The starting design was an antibody Fv set against an SseB protein N-terminal domain-containing protein from Streptosporangiaceae. All structures and binding outcomes described here are computed predictions, not experimental findings.

Target sequence: MSDIPLFVPIRIGASFLSLRLFRTPSGTRTAVAFSSSARLAEVLGAEQPWTRISEPGLRGLLQDLGVVGVVVDPTVTPVQRVA

Starting design: VH: QVQLVQSGAEVKKPGSSVKVSCKASGYTYQSYVDHWVRQAPGQGLEWIGYILPFIGRTEYNQKFKDKATITADESTNTAYMELSSLRSEDTAVYYCARSFSFRDYWGQGTLVTVSS VL: DIQMTQSPSTLSASVGDRVTITCSASSSIYDLHWYQQKPGKAPKLLIYTVDNLQSGVPARFSGSGSGTEFTLTISSLQPDDFATYYCHQDGKLPLTFGQGTKVEVK

Co-folded model of the target and the binder:
Amino acid sequence: MSDIPLFVPIRIGASFLSLRLFRTPSGTRTAVAFSSSARLAEVLGAEQPWTRISEPGLRGLLQDLGVVGVVVDPTVTPVQRVA
Amino acid sequence: QVQLVQSGAEVKKPGSSVKVSCKASGYTYQSYVDHWVRQAPGQGLEWIGYILPFIGRTEYNQKFKDKATITADESTNTAYMELSSLRSEDTAVYYCARSFSFRDYWGQGTLVTVSS
Amino acid sequence: DIQMTQSPSTLSASVGDRVTITCSASSSIYDLHWYQQKPGKAPKLLIYTVDNLQSGVPARFSGSGSGTEFTLTISSLQPDDFATYYCHQDGKLPLTFGQGTKVEVK
Repeated sequence: MSDIPLFVPIRIGASFLSLRLFRTPSGTRTAVAFSSSARLAEVLGAEQPWTRISEPGLRGLLQDLGVVGVVVDPTVTPVQRVA
Repeated sequence: QVQLVQSGAEVKKPGSSVKVSCKASGYTYQSYVDHWVRQAPGQGLEWIGYILPFIGRTEYNQKFKDKATITADESTNTAYMELSSLRSEDTAVYYCARSFSFRDYWGQGTLVTVSS
Repeated sequence: DIQMTQSPSTLSASVGDRVTITCSASSSIYDLHWYQQKPGKAPKLLIYTVDNLQSGVPARFSGSGSGTEFTLTISSLQPDDFATYYCHQDGKLPLTFGQGTKVEVK
């Protein structure tokens, strides 16, 4: 089992850190993850803060948040949602 | 499973200082905010400050900026809060709490009693 | 500083009652959360960002509101729900809590 990390965008507020979530065109919440920080920067911009997370860690977090979908290495930005 | 374990209760004299520790175990995310919150006997919750090691940010409630000093030792996964110049009104339970993405874990609380 | 005022301060209720707690903020906020605290225990997050139930929180809990007025509702009070409830905002420094609402046995 590979332990290669995933890279996920985060939102940094005045007093919190959270996973940045997106909406599909149908309105469903989804996460995005990337195989590298370079791919993340290409799609979401160089200014987008991110963190490393293991695949099991991301799966557990998404379950706890009730987020159904995750897209790995998207080529275009999904519809944005305030998280 | 994640646990935050705080150091034990303290009885201190006015004018002294105390350092409360908060050790996290089982936490696997690299990003988090560690908050300190106090609760005086029979009273509500009052935010003291936080440390956000990921970007090196520390913020304080102005009420406590000359009272509390918040630090972290990432190598031991432990946050600290030192209270200085203790007075009787500093008697309270002090909680640490860690959060990331609306997952929030609280320590058991540390009672600090300040009396002569 | 954003003042958070809860109403009522104390609420006497029976199992099965619908319980409503309100929280008023001194200015408009979005990042409003609800905590439950039982005697001798640390607070527990129930609802984040107005209306999102935390994992493991029973569906009888719900949140609503916007702007300066927010509500926590327990649709049918259970024995486990006798506790003190706090609203909390973390969108602006300093972070603030409401003064608390104690829900107690009638």

Binder residues are marked heavy or light, and numbering runs sequentially along each chain, with no antibody scheme applied.

CDR-H3 sat at the centre of the site. Heavy Phe100 lay against target Ile10, Leu17, Ser18 and Leu61, heavy Ser101 paired its backbone with a target strand at Leu17, and heavy Arg103 formed a salt bridge with target Asp64 on a helix. Heavy Tyr29 covered target Ile53 and Gly57, while CDR-H2 and CDR-L3 met the target loop from Gly13 to Ser15. This was the first reference, meaning the best design so far, from which each variant was made and against which it was judged.

## Design 1: heavy 101 and light 90

With phenylalanine in place of heavy Ser101 and asparagine in place of light Asp90, the design ranked worse. The serine had hydrogen-bonded to the backbone of target Leu19, and the aspartate's backbone to target Ser15. No reliable pose emerged for the variant. A bulky ring may fit poorly beside the strand, but the two mutations' effects could not be separated.

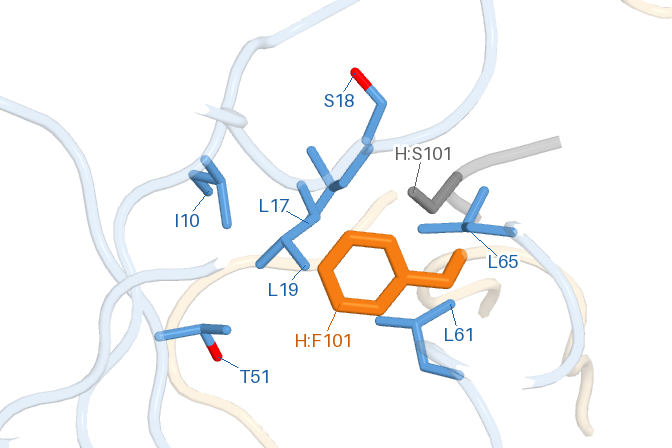
Phenylalanine (orange, new) in place of heavy Ser101 (gray, old), with target residues including Leu17, Ser18 and Leu19 in blue. Dashes in these pictures mark polar contacts in a single prediction; the text goes by what most predictions agree on, which may be fewer bonds.

## Design 2: heavy 28 and light 31

Isoleucine in place of heavy Thr28, together with tyrosine in place of light Asp31, was predicted to tighten binding. Neither original residue had made steady contact. The isoleucine in CDR-H1 only grazed target Gly57, whereas the tyrosine in CDR-L1 rested on target Phe16. That aromatic pairing was a plausible contributor, though this design did not isolate it. Both mutations entered the reference.

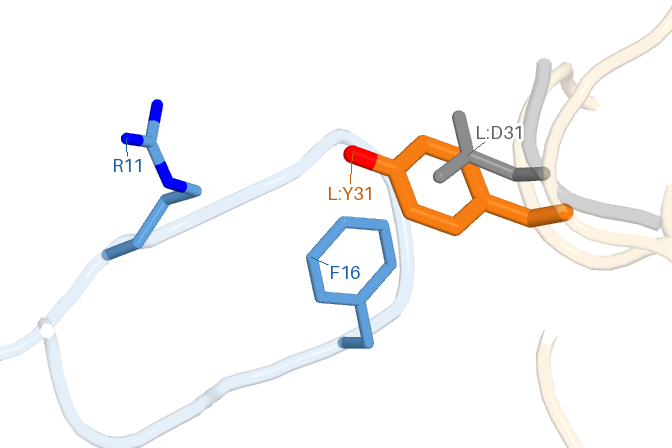
Tyrosine in place of light Asp31, with target Arg11 and Phe16.

## Design 3: light 55

Aspartate in place of light Ser55 ranked worse. Before and after, this CDR-L2 position made only faint contact with target Asp64. Repulsion between the two carboxylates is a reasonable inference, and the serine stayed.

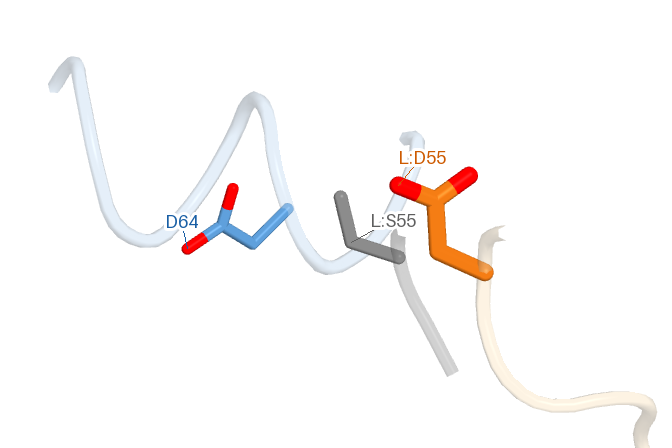
Aspartate in place of light Ser55, with target Asp64.

## Design 4: light 31

With threonine in place of light Tyr31, the design was predicted to bind more weakly. The shorter side chain lost target Phe16, and contact with target Leu17 passed from heavy Val33 to heavy Ser31. Because heavy Ile28 was still present, this suggested that the tyrosine contributed in its own right.

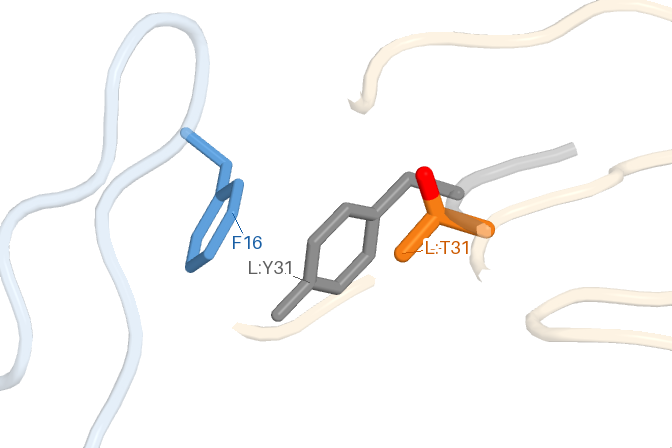
Threonine in place of light Tyr31, with target Phe16.

## Design 5: heavy 29

Leucine in place of heavy Tyr29 ranked worse. The CDR-H1 tyrosine had lain across target Ile53 and Gly57 and hydrogen-bonded to the glycine's backbone. Leucine, shorter and without a hydroxyl, kept only Ile53, so hydrophobicity alone seemed insufficient here.

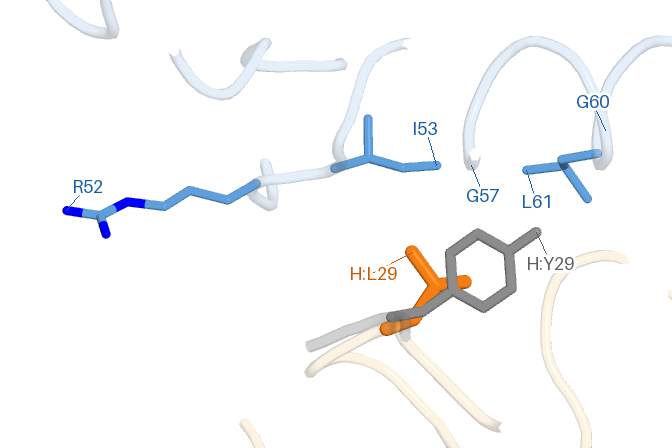
Leucine in place of heavy Tyr29, with target Ile53, Gly57 and their neighbours.

## Design 6: light 93

Isoleucine in place of light Leu93 left the ranking about the same. The CDR-L3 leucine had brushed target Ala14 and Ser15, and its isomer brushed only Ala14. Such a marginal contact apparently tolerated a change in branching. The reference kept leucine.

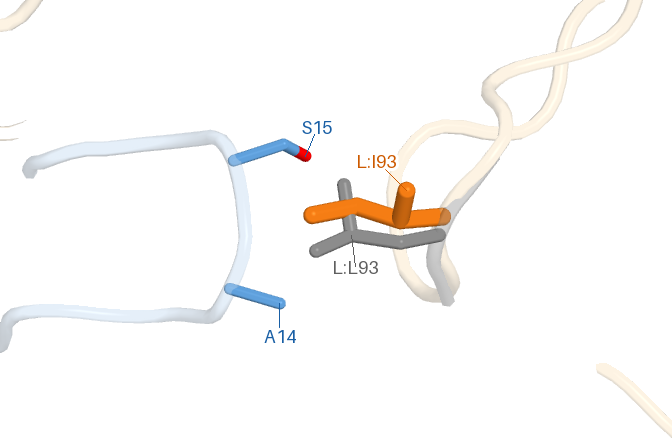
Isoleucine in place of light Leu93, with target Ala14 and Ser15.

## Design 7: light 54

The design with methionine in place of light Gln54 was predicted to bind far more tightly. Glutamine had found no steady partner, but methionine reached from CDR-L2 to target Leu65 on the helix. Its flexible, nonpolar side chain probably suited that leucine better than an amide did.

Elsewhere, light Tyr48 gained a hydrogen bond to target Arg29, heavy Phe100 reached target Leu19, and heavy Phe54 met target Leu17 as heavy Val33 left it. Some of the benefit may have come from this wider settling. This design became the reference.

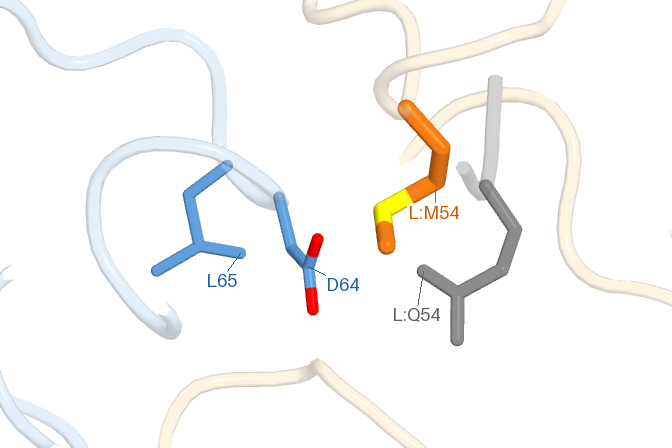
Methionine in place of light Gln54, with target Asp64 and Leu65.

## Design 8: heavy 105

Leucine in place of heavy Tyr105 ranked far worse. The tyrosine had only skimmed target Asp64 and leucine made no steady contact, a difference too small to explain the result. However, heavy Phe54, heavy Phe100 and light Leu93 lost target Leu17, Leu19 and Ala14, respectively. The ring may therefore have supported the shape of CDR-H3 and the seating of the Fv.

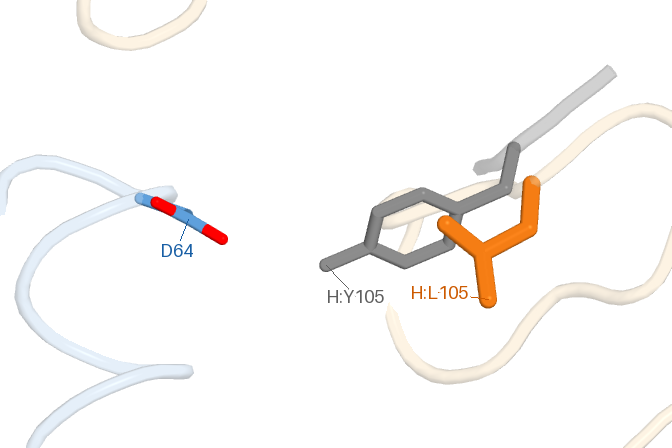
Leucine in place of heavy Tyr105, with target Asp64.

## Design 9: heavy 29

Asparagine in place of heavy Tyr29 weakened predicted binding. In this reference the tyrosine touched target Ile53, Gly57 and Leu61 and still bonded to the Gly57 backbone. Asparagine retained only Ile53. Although its amide can form hydrogen bonds, it presumably lacked the reach.

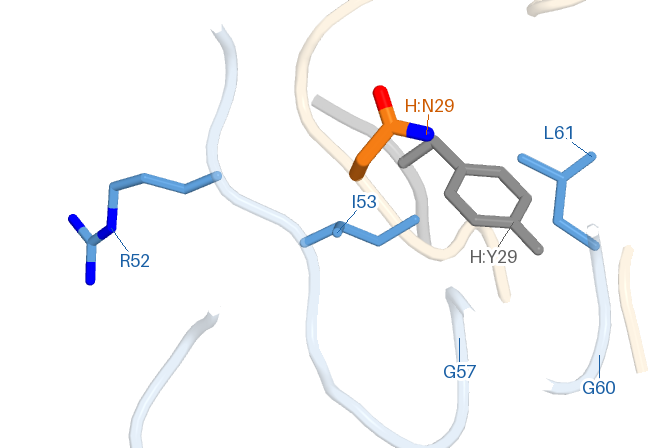
Asparagine in place of heavy Tyr29, with target residues including Ile53, Gly57 and Leu61.

## Design 10: heavy 103

With tyrosine in place of heavy Arg103, the design was predicted to bind far more weakly. Arginine had lain along target Leu61 and formed the salt bridge with target Asp64. Tyrosine still touched Asp64 but lost both of those interactions, and heavy Phe100 lost target Leu19. A neutral ring seemed a poor substitute for a long, positively charged chain.

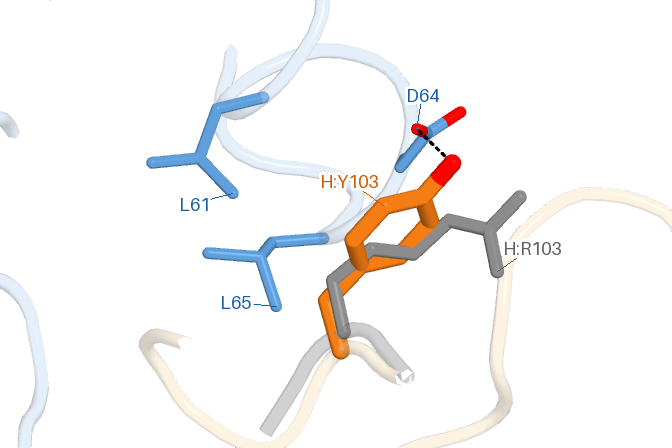
Tyrosine in place of heavy Arg103, with target Leu61, Asp64 and Leu65.

## Design 11: heavy 101

Alanine in place of heavy Ser101 ranked far worse. Backbone pairing with target Leu17 and contact with target Leu61 survived, but the hydrogen bond to the target Leu19 backbone disappeared. Both this residue and heavy Phe100 also lost target Ser18. Since alanine is serine without its hydroxyl, that group probably helped fasten CDR-H3 to the strand.

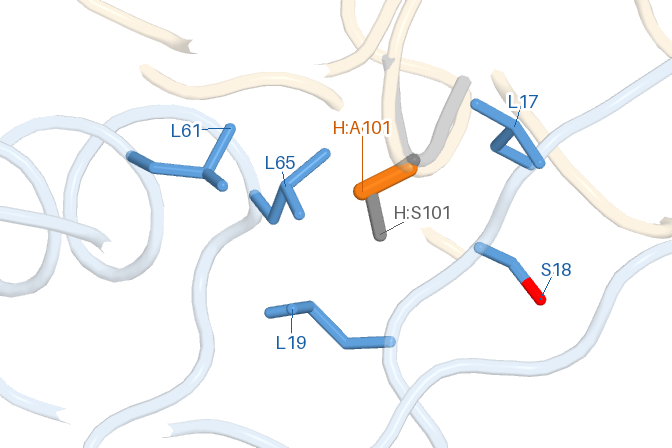
Alanine in place of heavy Ser101, with target residues including Leu17, Ser18 and Leu19.

## Design 12: heavy 103

Predicted binding with phenylalanine in place of heavy Arg103 was far weaker. The variant could not be placed confidently, so its contacts were unknown. Phenylalanine cannot reproduce the salt bridge to target Asp64, a shortcoming it shares with tyrosine.

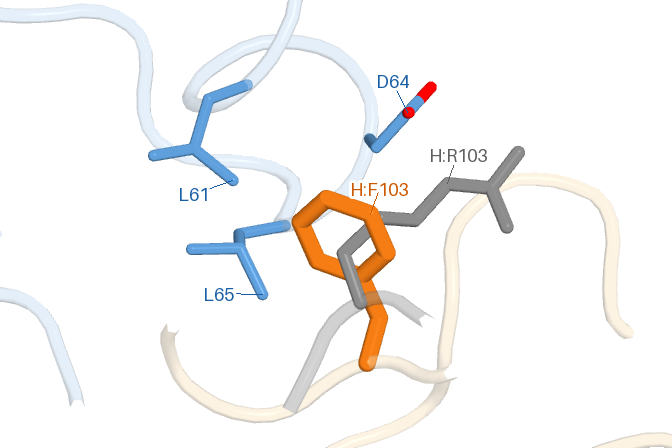
Phenylalanine in place of heavy Arg103, with target Leu61, Asp64 and Leu65.

## Design 13: heavy 103

Aspartate in place of heavy Arg103 ranked far worse. Like arginine, it touched target Leu61 and Asp64, but it set a negative charge beside the target's own. Taken with the two aromatic variants, this pointed to positive charge as the likely requirement.

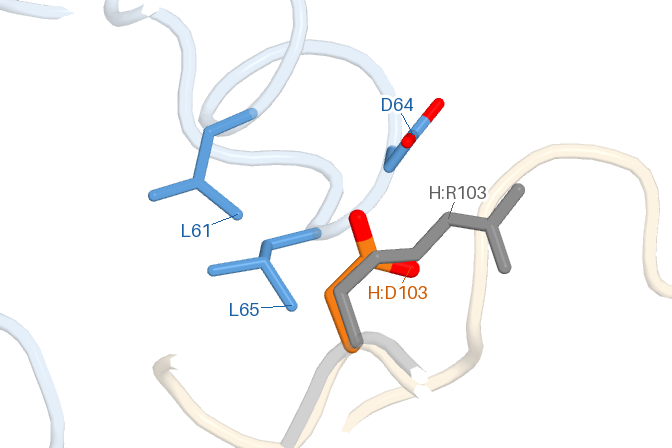
Aspartate in place of heavy Arg103, with target Leu61, Asp64 and Leu65.

## Design 14: light 95

With proline in place of light Leu95, the design ranked better. Both residues rested against target Ser15, and the changes appeared nearby. Heavy His35 gained contact with Ser15 and a hydrogen bond to its backbone, while heavy Arg57 lost its bond to the target Gly13 backbone. Proline restricts backbone motion and may have shaped CDR-L3 so that the target loop sat more snugly. The mutation was carried into the reference.

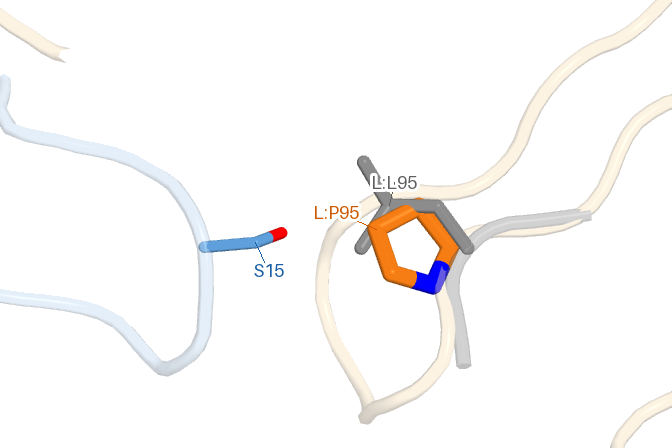
Proline in place of light Leu95, with target Ser15.

## Design 15: heavy 29 and light 93

Combining leucine in place of heavy Tyr29 with tryptophan in place of light Leu93 gave far weaker predicted binding. The new leucine held none of the tyrosine's contacts, and tryptophan only grazed target Ala14, against which light Leu93 had packed. Light Tyr48 lost hydrogen bonds to target Arg29 and the target Leu65 backbone, and heavy Phe100 lost target Leu19. The heavy mutation had already cost something alone. Tryptophan's bulk may have added to that, but it was not tested separately.

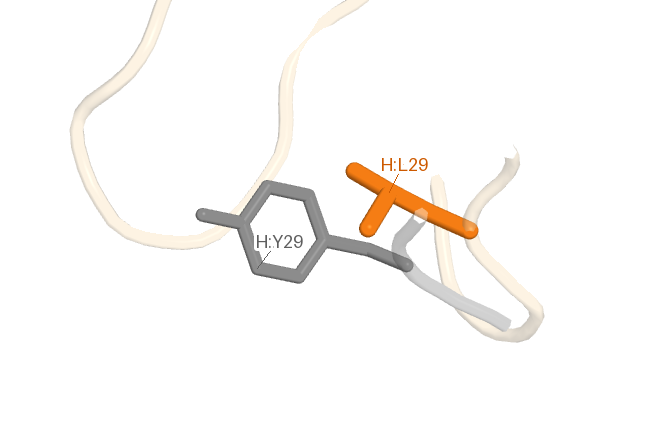
Leucine in place of heavy Tyr29, with the old binder laid onto the new pose and no target residue close enough to draw.

## Design 16: heavy 29 and light 31

Leucine in place of heavy Tyr29, paired with arginine in place of light Tyr31, ranked far worse. Leucine kept only target Ile53. Arginine still lay against target Phe16 but lacked the hydrogen bond that light Tyr31 now made to target Arg11, whose charge may also have repelled it. Among other rearrangements, heavy Phe102 exchanged target Phe16 and Ser18 for target Leu65. Neither mutation could be assigned the whole loss.

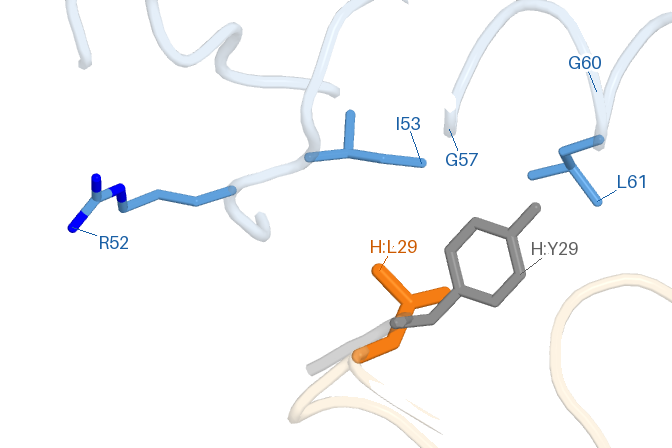
Leucine in place of heavy Tyr29, with target residues including Ile53, Gly57 and Leu61.

## Design 17: heavy 103 and light 48

The design with glycine in place of heavy Arg103 and isoleucine in place of light Tyr48 was predicted to bind far more weakly. Its pose was too uncertain to interpret. Glycine cannot form the salt bridge, and isoleucine lacks the hydroxyl of the framework tyrosine, which had bonded to target Arg29 and the target Leu65 backbone. Either loss could have mattered.

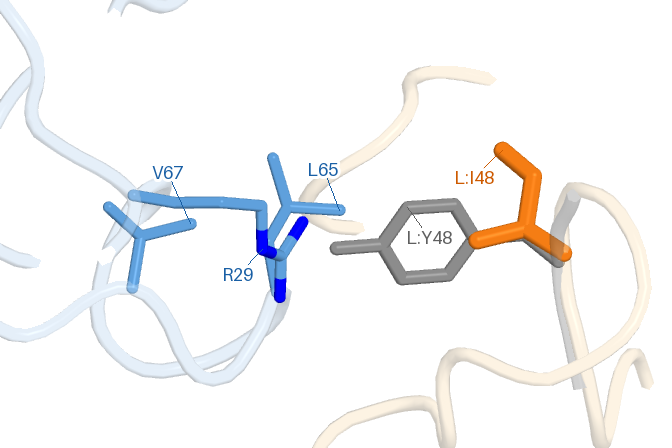
Isoleucine in place of light Tyr48, laid onto the earlier design's pose, with target Arg29, Leu65 and Val67.

## Design 18: heavy 101 and light 54

With tyrosine in place of heavy Ser101 and alanine in place of light Met54, the design ranked far worse. Tyrosine kept the backbone bond to target Leu17 and reached target Thr51, but lost target Ser18 and Leu19. Alanine fell short of target Leu65. The pose shifted, bringing heavy Trp47 onto target Ala14 and Ser15 and taking heavy Tyr29 off target Ile53 and Gly57. Crowding at the strand and lost helix packing may both have contributed.

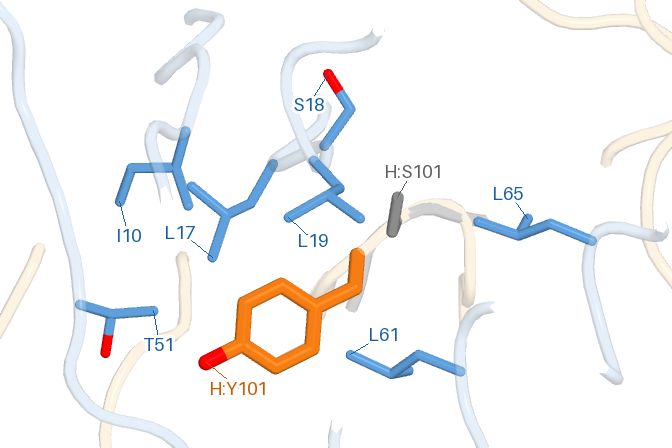
Tyrosine in place of heavy Ser101, with target residues including Leu17, Thr51 and Leu61.

## What the predictions favored

Design 14 was the best overall and ranked far better than the start. It carried heavy Ile28 with light Tyr31, Met54 and Pro95, and its interface was predicted with confidence.

Its sequence: VH: QVQLVQSGAEVKKPGSSVKVSCKASGYIYQSYVDHWVRQAPGQGLEWIGYILPFIGRTEYNQKFKDKATITADESTNTAYMELSSLRSEDTAVYYCARSFSFRDYWGQGTLVTVSS VL: DIQMTQSPSTLSASVGDRVTITCSASSSIYYLHWYQQKPGKAPKLLIYTVDNLMSGVPARFSGSGSGTEFTLTISSLQPDDFATYYCHQDGKLPPTFGQGTKVEVK

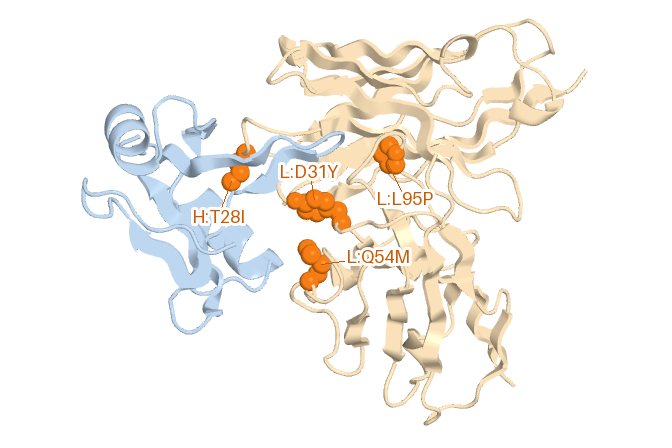
The whole final complex, with the target pale blue, the binder pale orange and side chains that differ from the start as orange spheres.

The predictions favored a binder whose CDR-H3 bridged the target's strand and helix. That meant a small hydroxyl side chain at heavy 101 for the target Leu19 backbone, and a long, positive one at heavy 103 for target Asp64. Heavy Phe100 covered the neighbouring hydrophobic surface, though it was never varied. Tyrosine was preferred at heavy 29 and light 31, where it offered both packing and a hydrogen bond, and at heavy 105, where its role seemed structural. Around this core, the rankings favored nonpolar methionine at light 54 against target Leu65 and proline at light 95 beside target Ser15.

The predictions argued against acidic residues near target Asp64, against enlarging heavy Ser101 or removing its hydroxyl, and against giving up the charge of heavy Arg103 or the rings of those tyrosines.